# Side-chain swaps in a minibinder against Trichoplax tetratricopeptide repeat protein 9A

The target is tetratricopeptide repeat protein 9A from Trichoplax, or possibly one domain of it.

Target sequence: MDKIKLANDHKDTGNDAFKNGDFTSAIRSYHHALLCVKGILSKSTMKELGMLVGDNAAQHRANSKEEQIKEEAQSIKLSLHNNLAVCLIKQNKWERAISHCDEALMLESNNCKAIYRRGLAYLEIGNIDKAGKDLRKASALQPHDHNIQKALSRLGNKEKVGEQVERRMYAAMFGIKT

Starting binder: DEEFEANMERALDYMRALFAANPDLSEEEKERIFKEPMKAFLQVQHRIARARNRGSGSSSAAAASDSQLD

In silico complex, binder last:
């Protein structure tokens, strides 16, 4: 069976579950698709290590087609991590969502969706410093995105509250500073 | 919020005890050391507030559209 097709079938099943709001089933289907993709990438690596013997012309054509399959599998892997992050955000599983955003950013370091979603998850767990870095980067990549701008507004409010609490605690520890 | 204020006072008491146990710290060192526990306190209070709000069911889990998926 074509493992690329099987991975896409699982992804499509996950997408259908997502549309119905069944994020648990969506996550399960996306993980099944990830297993298919992982198998393709592992097999490709083993073939590259074993390419010390063979016809040069036939080897070059096989390597070109295998590279296309590898690139397609990596593209699917990126999409799956982004989709898993969205599902986990919908389930308020922020730390797990961050892990999948990290995987997506290892594949494409300037992926705006992954940066935005990681920033949103950091905002929800209260890591304001990392949320600020991510959300400002996402805004620089897509300055007119409505969801990013809403997240930046939430960030600003939390930064203001944190500054007020810091000033109170500082005054309590060291006296009032101007 | 009464719990927030009590937790803030506990964090302040912890830091006062830490500085009392380390009398050789300069005022500049104390100010530098203060900032990291402050950030940690704010993160913990946010997690507590998030856990209480999770029980109330306030989430943006409305039906999702295709445009959020790759």
């Amino acid at each position: 069976m074509d493992k690329i097709k099987l991975a896409n079938d699982h992804k499509d099943t996950g997408n259908d579950a997502f549309k119905n709001g069944d994020f648990t089933s969506a996550i399960r289907s996306y993980h099944h698709a990830l297993l298919c993709v992982k198998g393709i990438l592992s097999k490709s690596t083993m073939k590259e290590l074993g390419m010390l013997v063979g016809d040069n012309a036939a080897q070059h054509r096989a390597n070109s087609k295998e590279e296309q399959i590898k690139e397609e599998a990596q593209s699917i892997k990126l999409s799956l991590h982004n989709n898993l992050a969205v599902c986990l955000i919908k389930q308020n599983k922020w730390e797990r969502a961050i892990s999948h955003c990290d995987e997506a950013l290892m594949l494409e370091s300037n992926n705006c969706k992954a940066i935005y979603r990681r920033g949103l998850a950091y905002l929800e767990i209260g890591n304001i410093d990392k949320a600020g870095k991510d959300l400002r980067k996402a805004s620089a990549l897509q300055p007119h995105d409505h969801n990013i701008q809403k997240a930046l507004s939430r960030l600003g409010n939390k930064e203001k509250v944190g500054e007020q609490v810091e000033r109170r605690m500082y005054a309590a520890m060291f006296g009032i500073k101007t | 919020d009464e719990e927030f204020e009590a937790n803030m006072e506990r964090a302040l008491d912890y830091m006062r005890a830490l500085f009392a146990a380390n009398p050789d710290l300069s005022e500049e060192e104390k100010e530098r050391i203060f900032k990291e526990p402050m950030k940690a306190f704010l993160q913990v209070q946010h997690r507590i507030a998030r856990a209480r709000n999770r029980g109330s069911g306030s989430s943006s889990a409305a039906a999702a559209s295709d445009s959020q998926l790759d």

Every structure and every effect on binding described here comes from a computer prediction, not a measurement.

## Helix 2 and the tail

Trial 1: what does F41N do in the binder's second helix?

Prediction: computed binding goes down. F41 rests against the target's M169, but with asparagine there the model cannot place the binder reliably. A small polar amide is probably a poor substitute for a ring beside a greasy methionine. The starting sequence remains the working design.

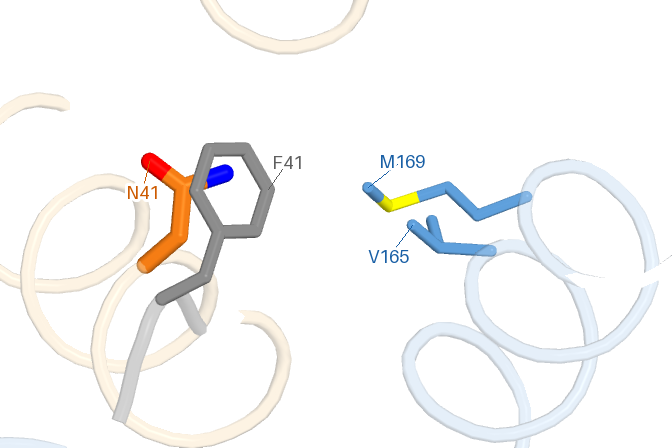
F41N beside the target's V165 and M169, with the old side chain in gray, the new one in orange and target residues in blue. These views use one predicted model apiece and draw its polar contacts as dashes; a bond that most other predictions lack is treated as absent in the text.

Trial 2: how does Q68M fare in the binder's tail?

Prediction: the variant is expected to be a weaker binder. Q68 hydrogen-bonds through its backbone to the target's R117, and the methionine version has no dependable pose. Methionine has the same backbone atoms, so that bond does not explain the loss.

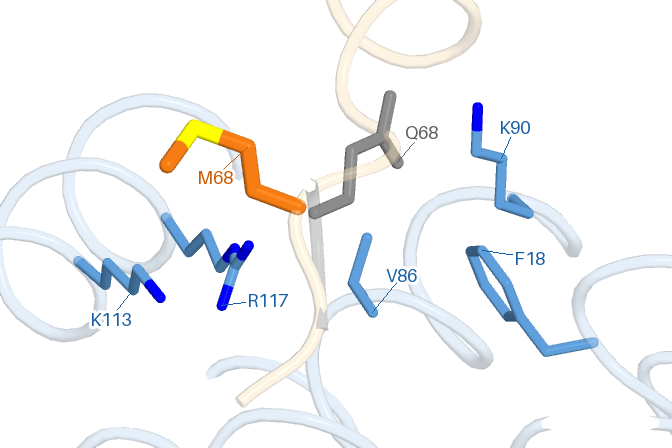
Q68M with the target's F18, V86, K90, K113 and R117.

Trial 3: what happens with F34H in helix 2?

Prediction: it ranks worse. F34 nestles among the target's M169, Y170, M173 and F174, whereas histidine leaves the binding mode uncertain. Its ring is smaller and more polar, which likely suits this hydrophobic patch less well.

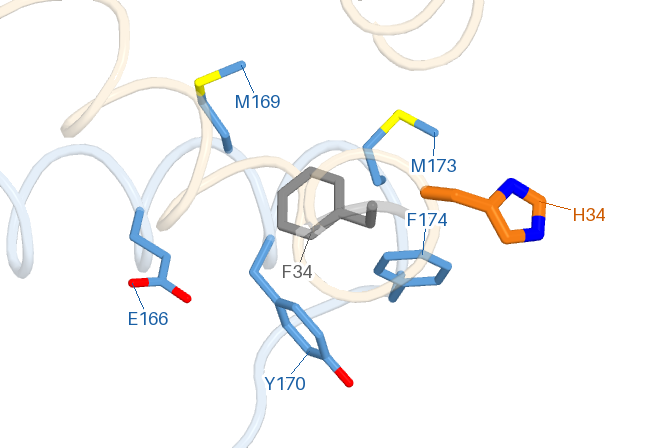
F34H, laid onto the earlier design's pose, with the target's M169, Y170, M173 and F174.

Trial 4: and K30L, one turn earlier?

Prediction: this binder is predicted to bind more weakly. Its K30 lies against the target's F174, as a lysine can through its long carbon chain. Leucine looks like a reasonable partner for that ring, yet no clear pose emerges, and the contacts do not say why.

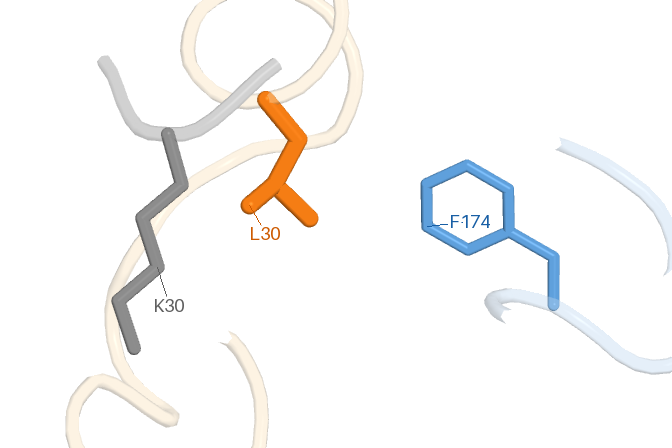
K30L next to the target's F174.

Trial 5: what follows from H46Q, further along helix 2?

Prediction: computed binding falls. H46 touches the target's I125, G126 and K158, and with glutamine the complex becomes uncertain. A flexible amide may cover this surface less well than a flat ring.

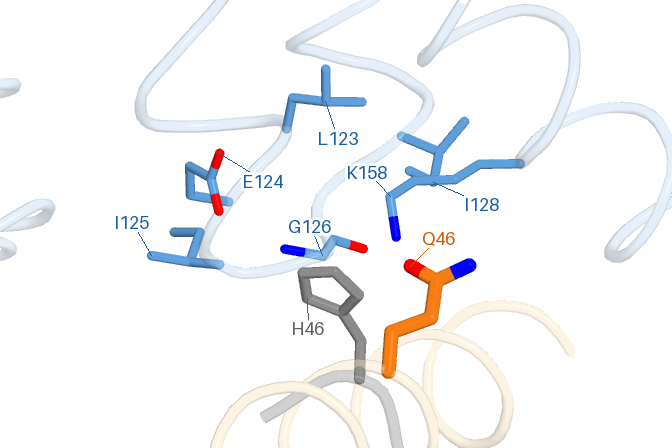
H46Q with the target's I125, G126, I128 and K158.

Trial 6: what does D70F do at the binder's C-terminus?

Prediction: the swap ranks worse. D70 forms a salt bridge with the target's K113, hydrogen-bonds to N82, touches S79 and bonds through its backbone to K11 and N83. Phenylalanine yields no trustworthy pose, plausibly because it brings bulk to a polar site and removes the side chain's negative charge.

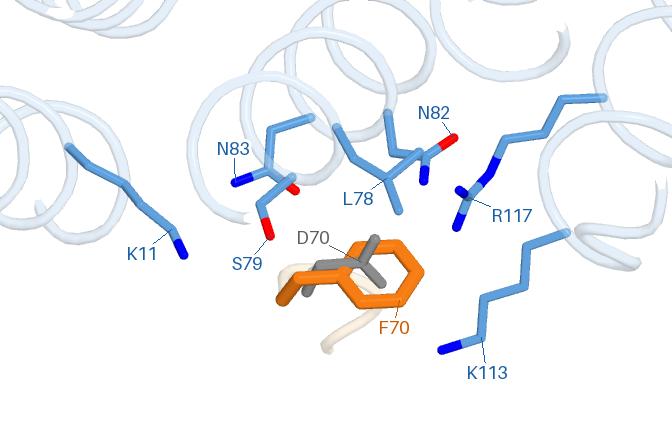
D70F among the target's K11, S79, N82, N83 and K113.

Trial 7: how does E31I play out in helix 2?

Prediction: computed binding goes up, and E31I enters the working design. E31 has a hydrogen bond to the target's Y170 and a salt bridge to K177, and leans on Y170 and F174. Isoleucine gives up the polar bonds but still meets both rings, which may favor a nonpolar neighbor.

The tail changes too: the binder's A63 and D66 gain backbone hydrogen bonds to the target's K90, and S65 bonds to N147. The benefit may therefore not be wholly local.

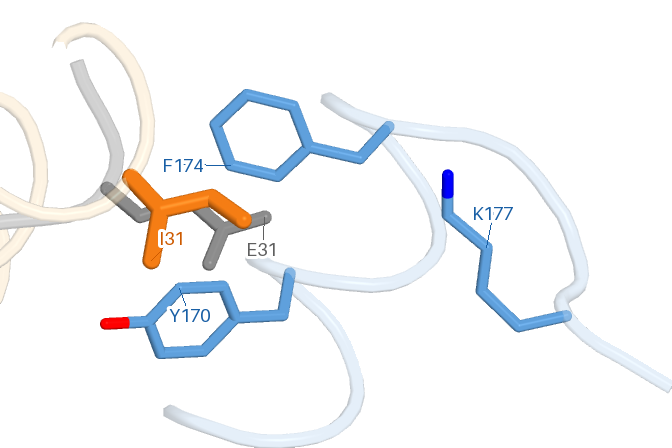
E31I with the target's Y170, F174 and K177.

Trial 8: what about A63S in the tail?

Prediction: it ranks about the same, and the working design keeps alanine. Serine retains the backbone bond to the target's K90 but not the contact with I89. The binder's A64 also loses a backbone bond to K90, and Q68 no longer touches the target's K113. These tail contacts seem to count for little.

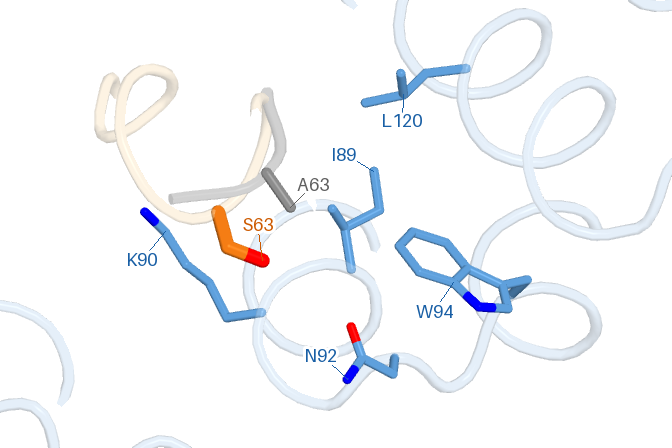
A63S near the target's I89, K90 and N92.

## The middle of helix 2

Trial 9: does L42I make a difference?

Prediction: the binder is predicted to bind more tightly, so L42I joins E31I in the working design. Leucine touches the target's G162, V165 and E166, and isoleucine keeps V165 and E166. The binder's H46 also gains packing against the target's K158. Branching closer to the backbone may let the helix seat a little differently, though the contacts give no firm explanation.

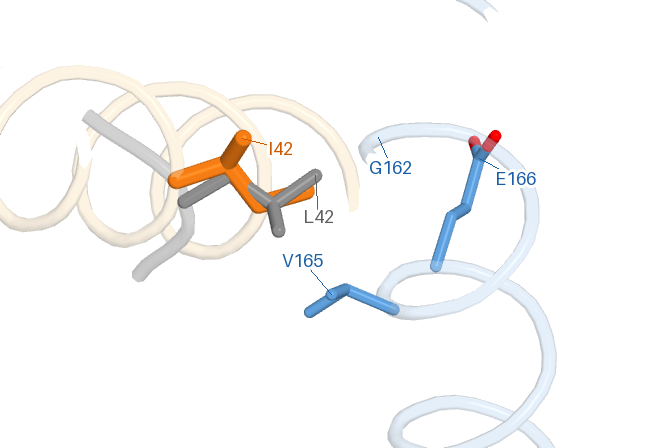
L42I against the target's G162, V165 and E166.

Trial 10: what comes of K35D?

Prediction: computed binding drops sharply. K35 only grazes the target's Y170, yet aspartate leaves the model unsure where the binder goes. So faint a contact cannot explain the result. The charge reversal, or aspartate's poor fit within helices, could be responsible.

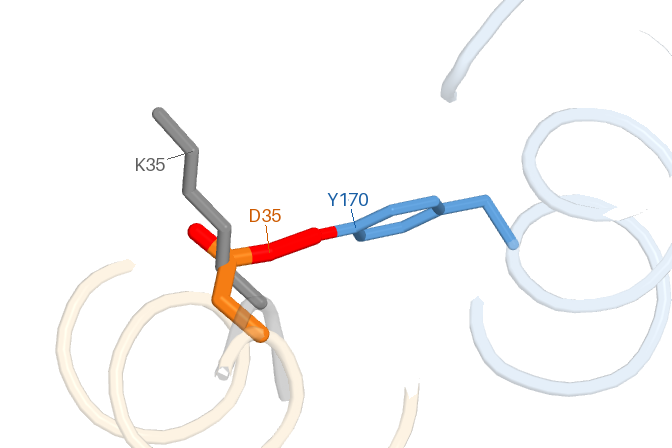
K35D near the target's Y170.

Trial 11: how does F34Y fare?

Prediction: it is expected to be a much weaker binder. Tyrosine adds just a hydroxyl to the ring that sits among the target's M169, Y170, M173 and F174, but the pose is no longer reliable. Together with F34H, this suggests a snug site that disfavors polar atoms on the ring.

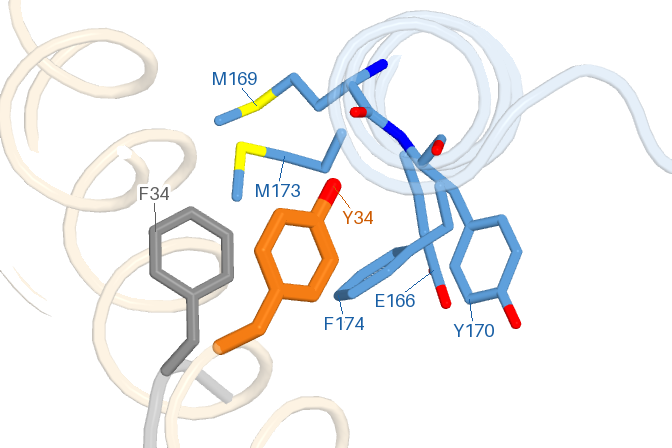
F34Y with the target's M169, Y170, M173 and F174.

Trial 12: what is the effect of H46F?

Prediction: computed binding rises steeply, and H46F is carried forward alongside E31I and L42I. In the design going into this trial, H46 touches the target's G126 and K158 and hydrogen-bonds to both, using the backbone of G126. Phenylalanine makes neither bond and instead settles against I128, K158, V161 and G162. Covering that largely nonpolar surface appears to be worth more than the hydrogen bonds, which also fits the result with glutamine.

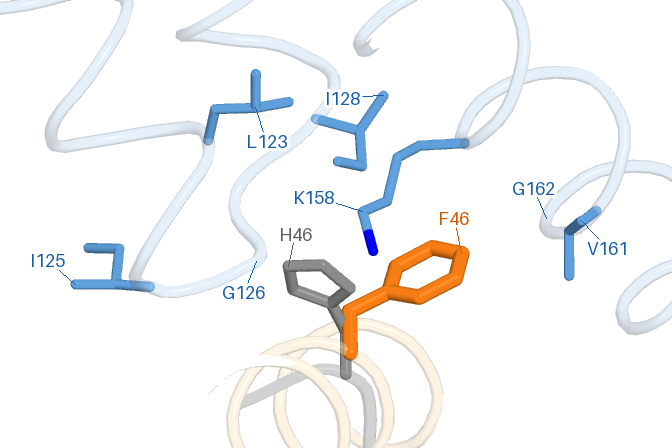
H46F with the target's G126, I128, K158, V161 and G162.

Trial 13: what happens next door with R47E?

Prediction: the variant ranks far worse. R47 pairs with the target's E95 and lies against I125. Glutamate loses the salt bridge, hardly reaches I125 and puts a negative charge near an acidic surface, the likely cause of the drop.

The binder's K39 also loses its salt bridge to the target's D129. New hydrogen bonds from the binder's Q43 and D66, to the target's G126 and K90 respectively, do not make up for it.

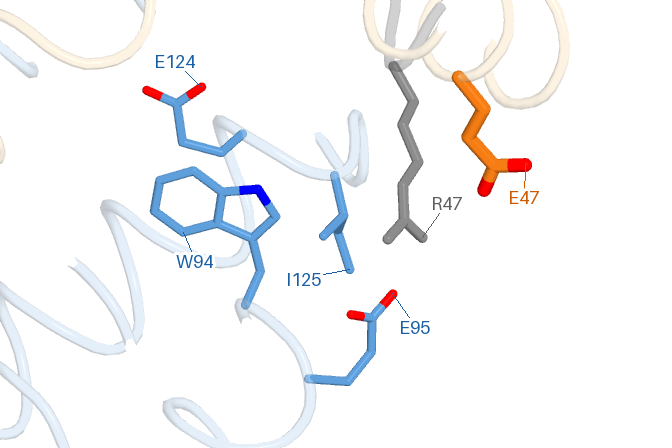
R47E with the target's W94, E95, E124 and I125.

## The tail and both helices

Trial 14: what does A64S do in the tail?

Prediction: computed binding is essentially unchanged, and the swap is not kept. Alanine and serine each just brush the target's K90, so the added hydroxyl seems to have little to gain or disturb.

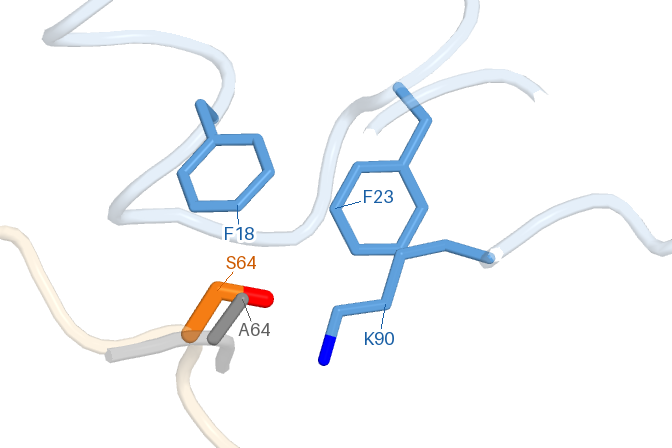
A64S near the target's F18, F23 and K90.

Trial 15: how does L12H fare in helix 1?

Prediction: this variant is predicted to bind far more weakly. L12 lies on the target's M169 and M173, while histidine touches R168, M169 and A172 and leaves M173. The binder's R16, F34 and M38 also lose contact with the target's M173, F174 and Y170, respectively. Although new contacts form elsewhere, the polar ring seems to unsettle the hydrophobic cluster that both helices share.

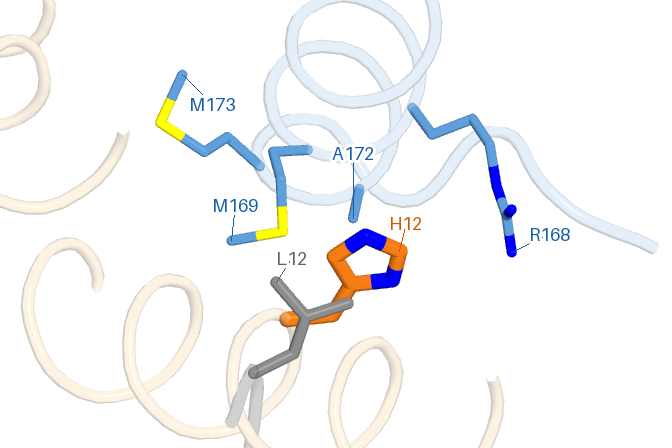
L12H with the target's R168, M169, A172 and M173.

Trial 16: what follows from R54G at the far end of helix 2?

Prediction: computed binding goes down. R54 rests on the target's W94 and forms a salt bridge with E124, whereas glycine makes no lasting contact. Losing both interactions is the simplest explanation, and glycine may also fray the helix.

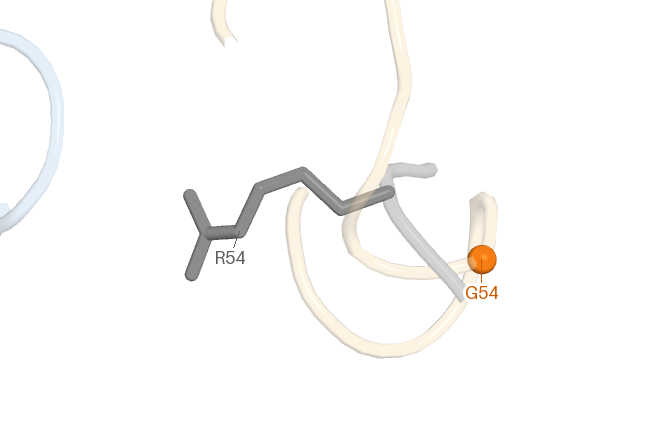
R54G, with the old binder laid onto the new pose and no target residue close enough to draw.

Trial 17: and F46W in helix 2?

Prediction: it ranks far worse. F46 meets the target's I128, K158, V161 and G162. Tryptophan keeps K158 but otherwise moves over to E124, I125 and G126, and the binder's R54 loses its hold on the target's W94 and E124. The larger ring probably does not fit where phenylalanine does.

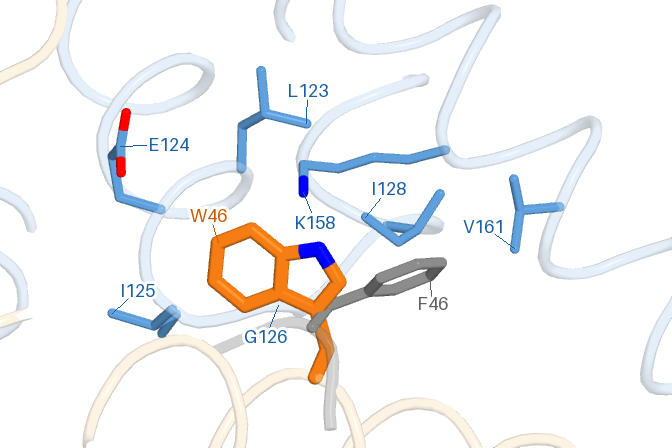
F46W with the target's E124, I125, G126, I128, K158 and V161.

Trial 18: what does R16W do in helix 1?

Prediction: a much weaker binder is expected. R16 lies along the target's M173 and hydrogen-bonds to the backbone of A172. With tryptophan, the model finds no convincing placement. The rigid, bulky ring may be unable to reproduce arginine's mix of slender packing and a polar tip.

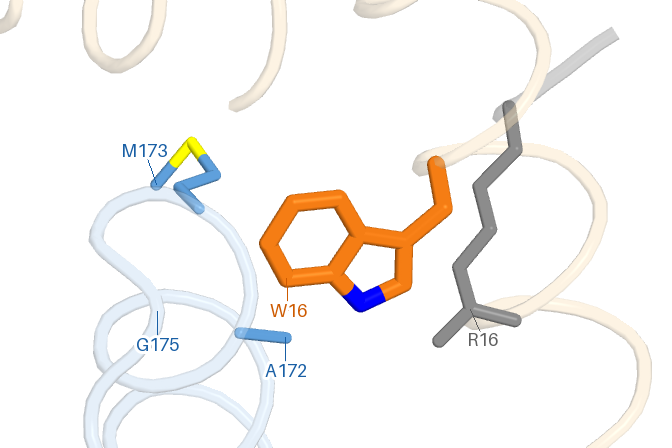
R16W beside the target's A172, M173 and G175.

## The whole interface

The best design overall is E31I/L42I/H46F. It ranks far better than the start, and its interface is predicted with confidence.

Final binder: DEEFEANMERALDYMRALFAANPDLSEEEKIRIFKEPMKAFIQVQFRIARARNRGSGSSSAAAASDSQLD

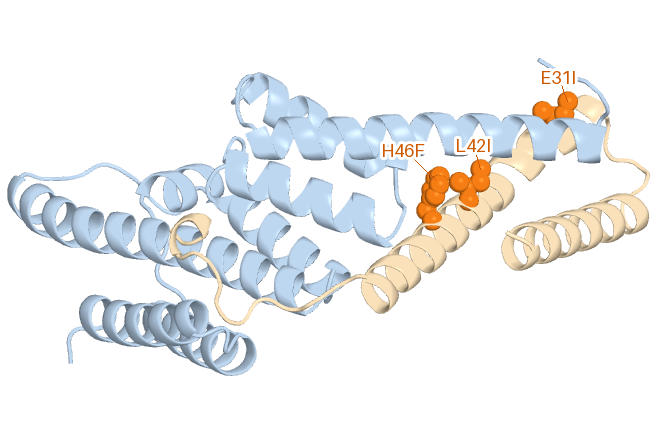
The final complex, with the target in pale blue, the binder in pale orange and the side chains that differ from the start as orange spheres.

What does this target want? The predictions favor nonpolar cover for its V165, M169, Y170, M173 and F174. The binder supplies this with L12, I31, F34, F41 and I42, supported by F4, M8, M15, F19 and M38, which were not varied. Polar replacements at 12, 34 and 41 all lower computed binding, even a change as small as an added hydroxyl at 34.

At binder position 46, phenylalanine is favored against the target's I128, K158, V161 and G162, and it brings the largest predicted gain. Both polarity and size seem to matter, since histidine, glutamine and tryptophan all fare less well.

Beyond that hydrophobic stretch, the predictions favor complementary charges: the binder's R47 and R54 for the target's E95 and E124, and its D70 for the polar site around the target's K113. Tail positions 63 and 64 accept alanine or serine.

The swaps to avoid are those that bring polar groups into the hydrophobic cluster, remove those charges, or put tryptophan at 16 or 46. Adding hydrophobicity is no general recipe either. The predictions favor keeping the binder's K30 and Q68 over leucine and methionine, and K35 over aspartate, even though their contacts do not reveal why.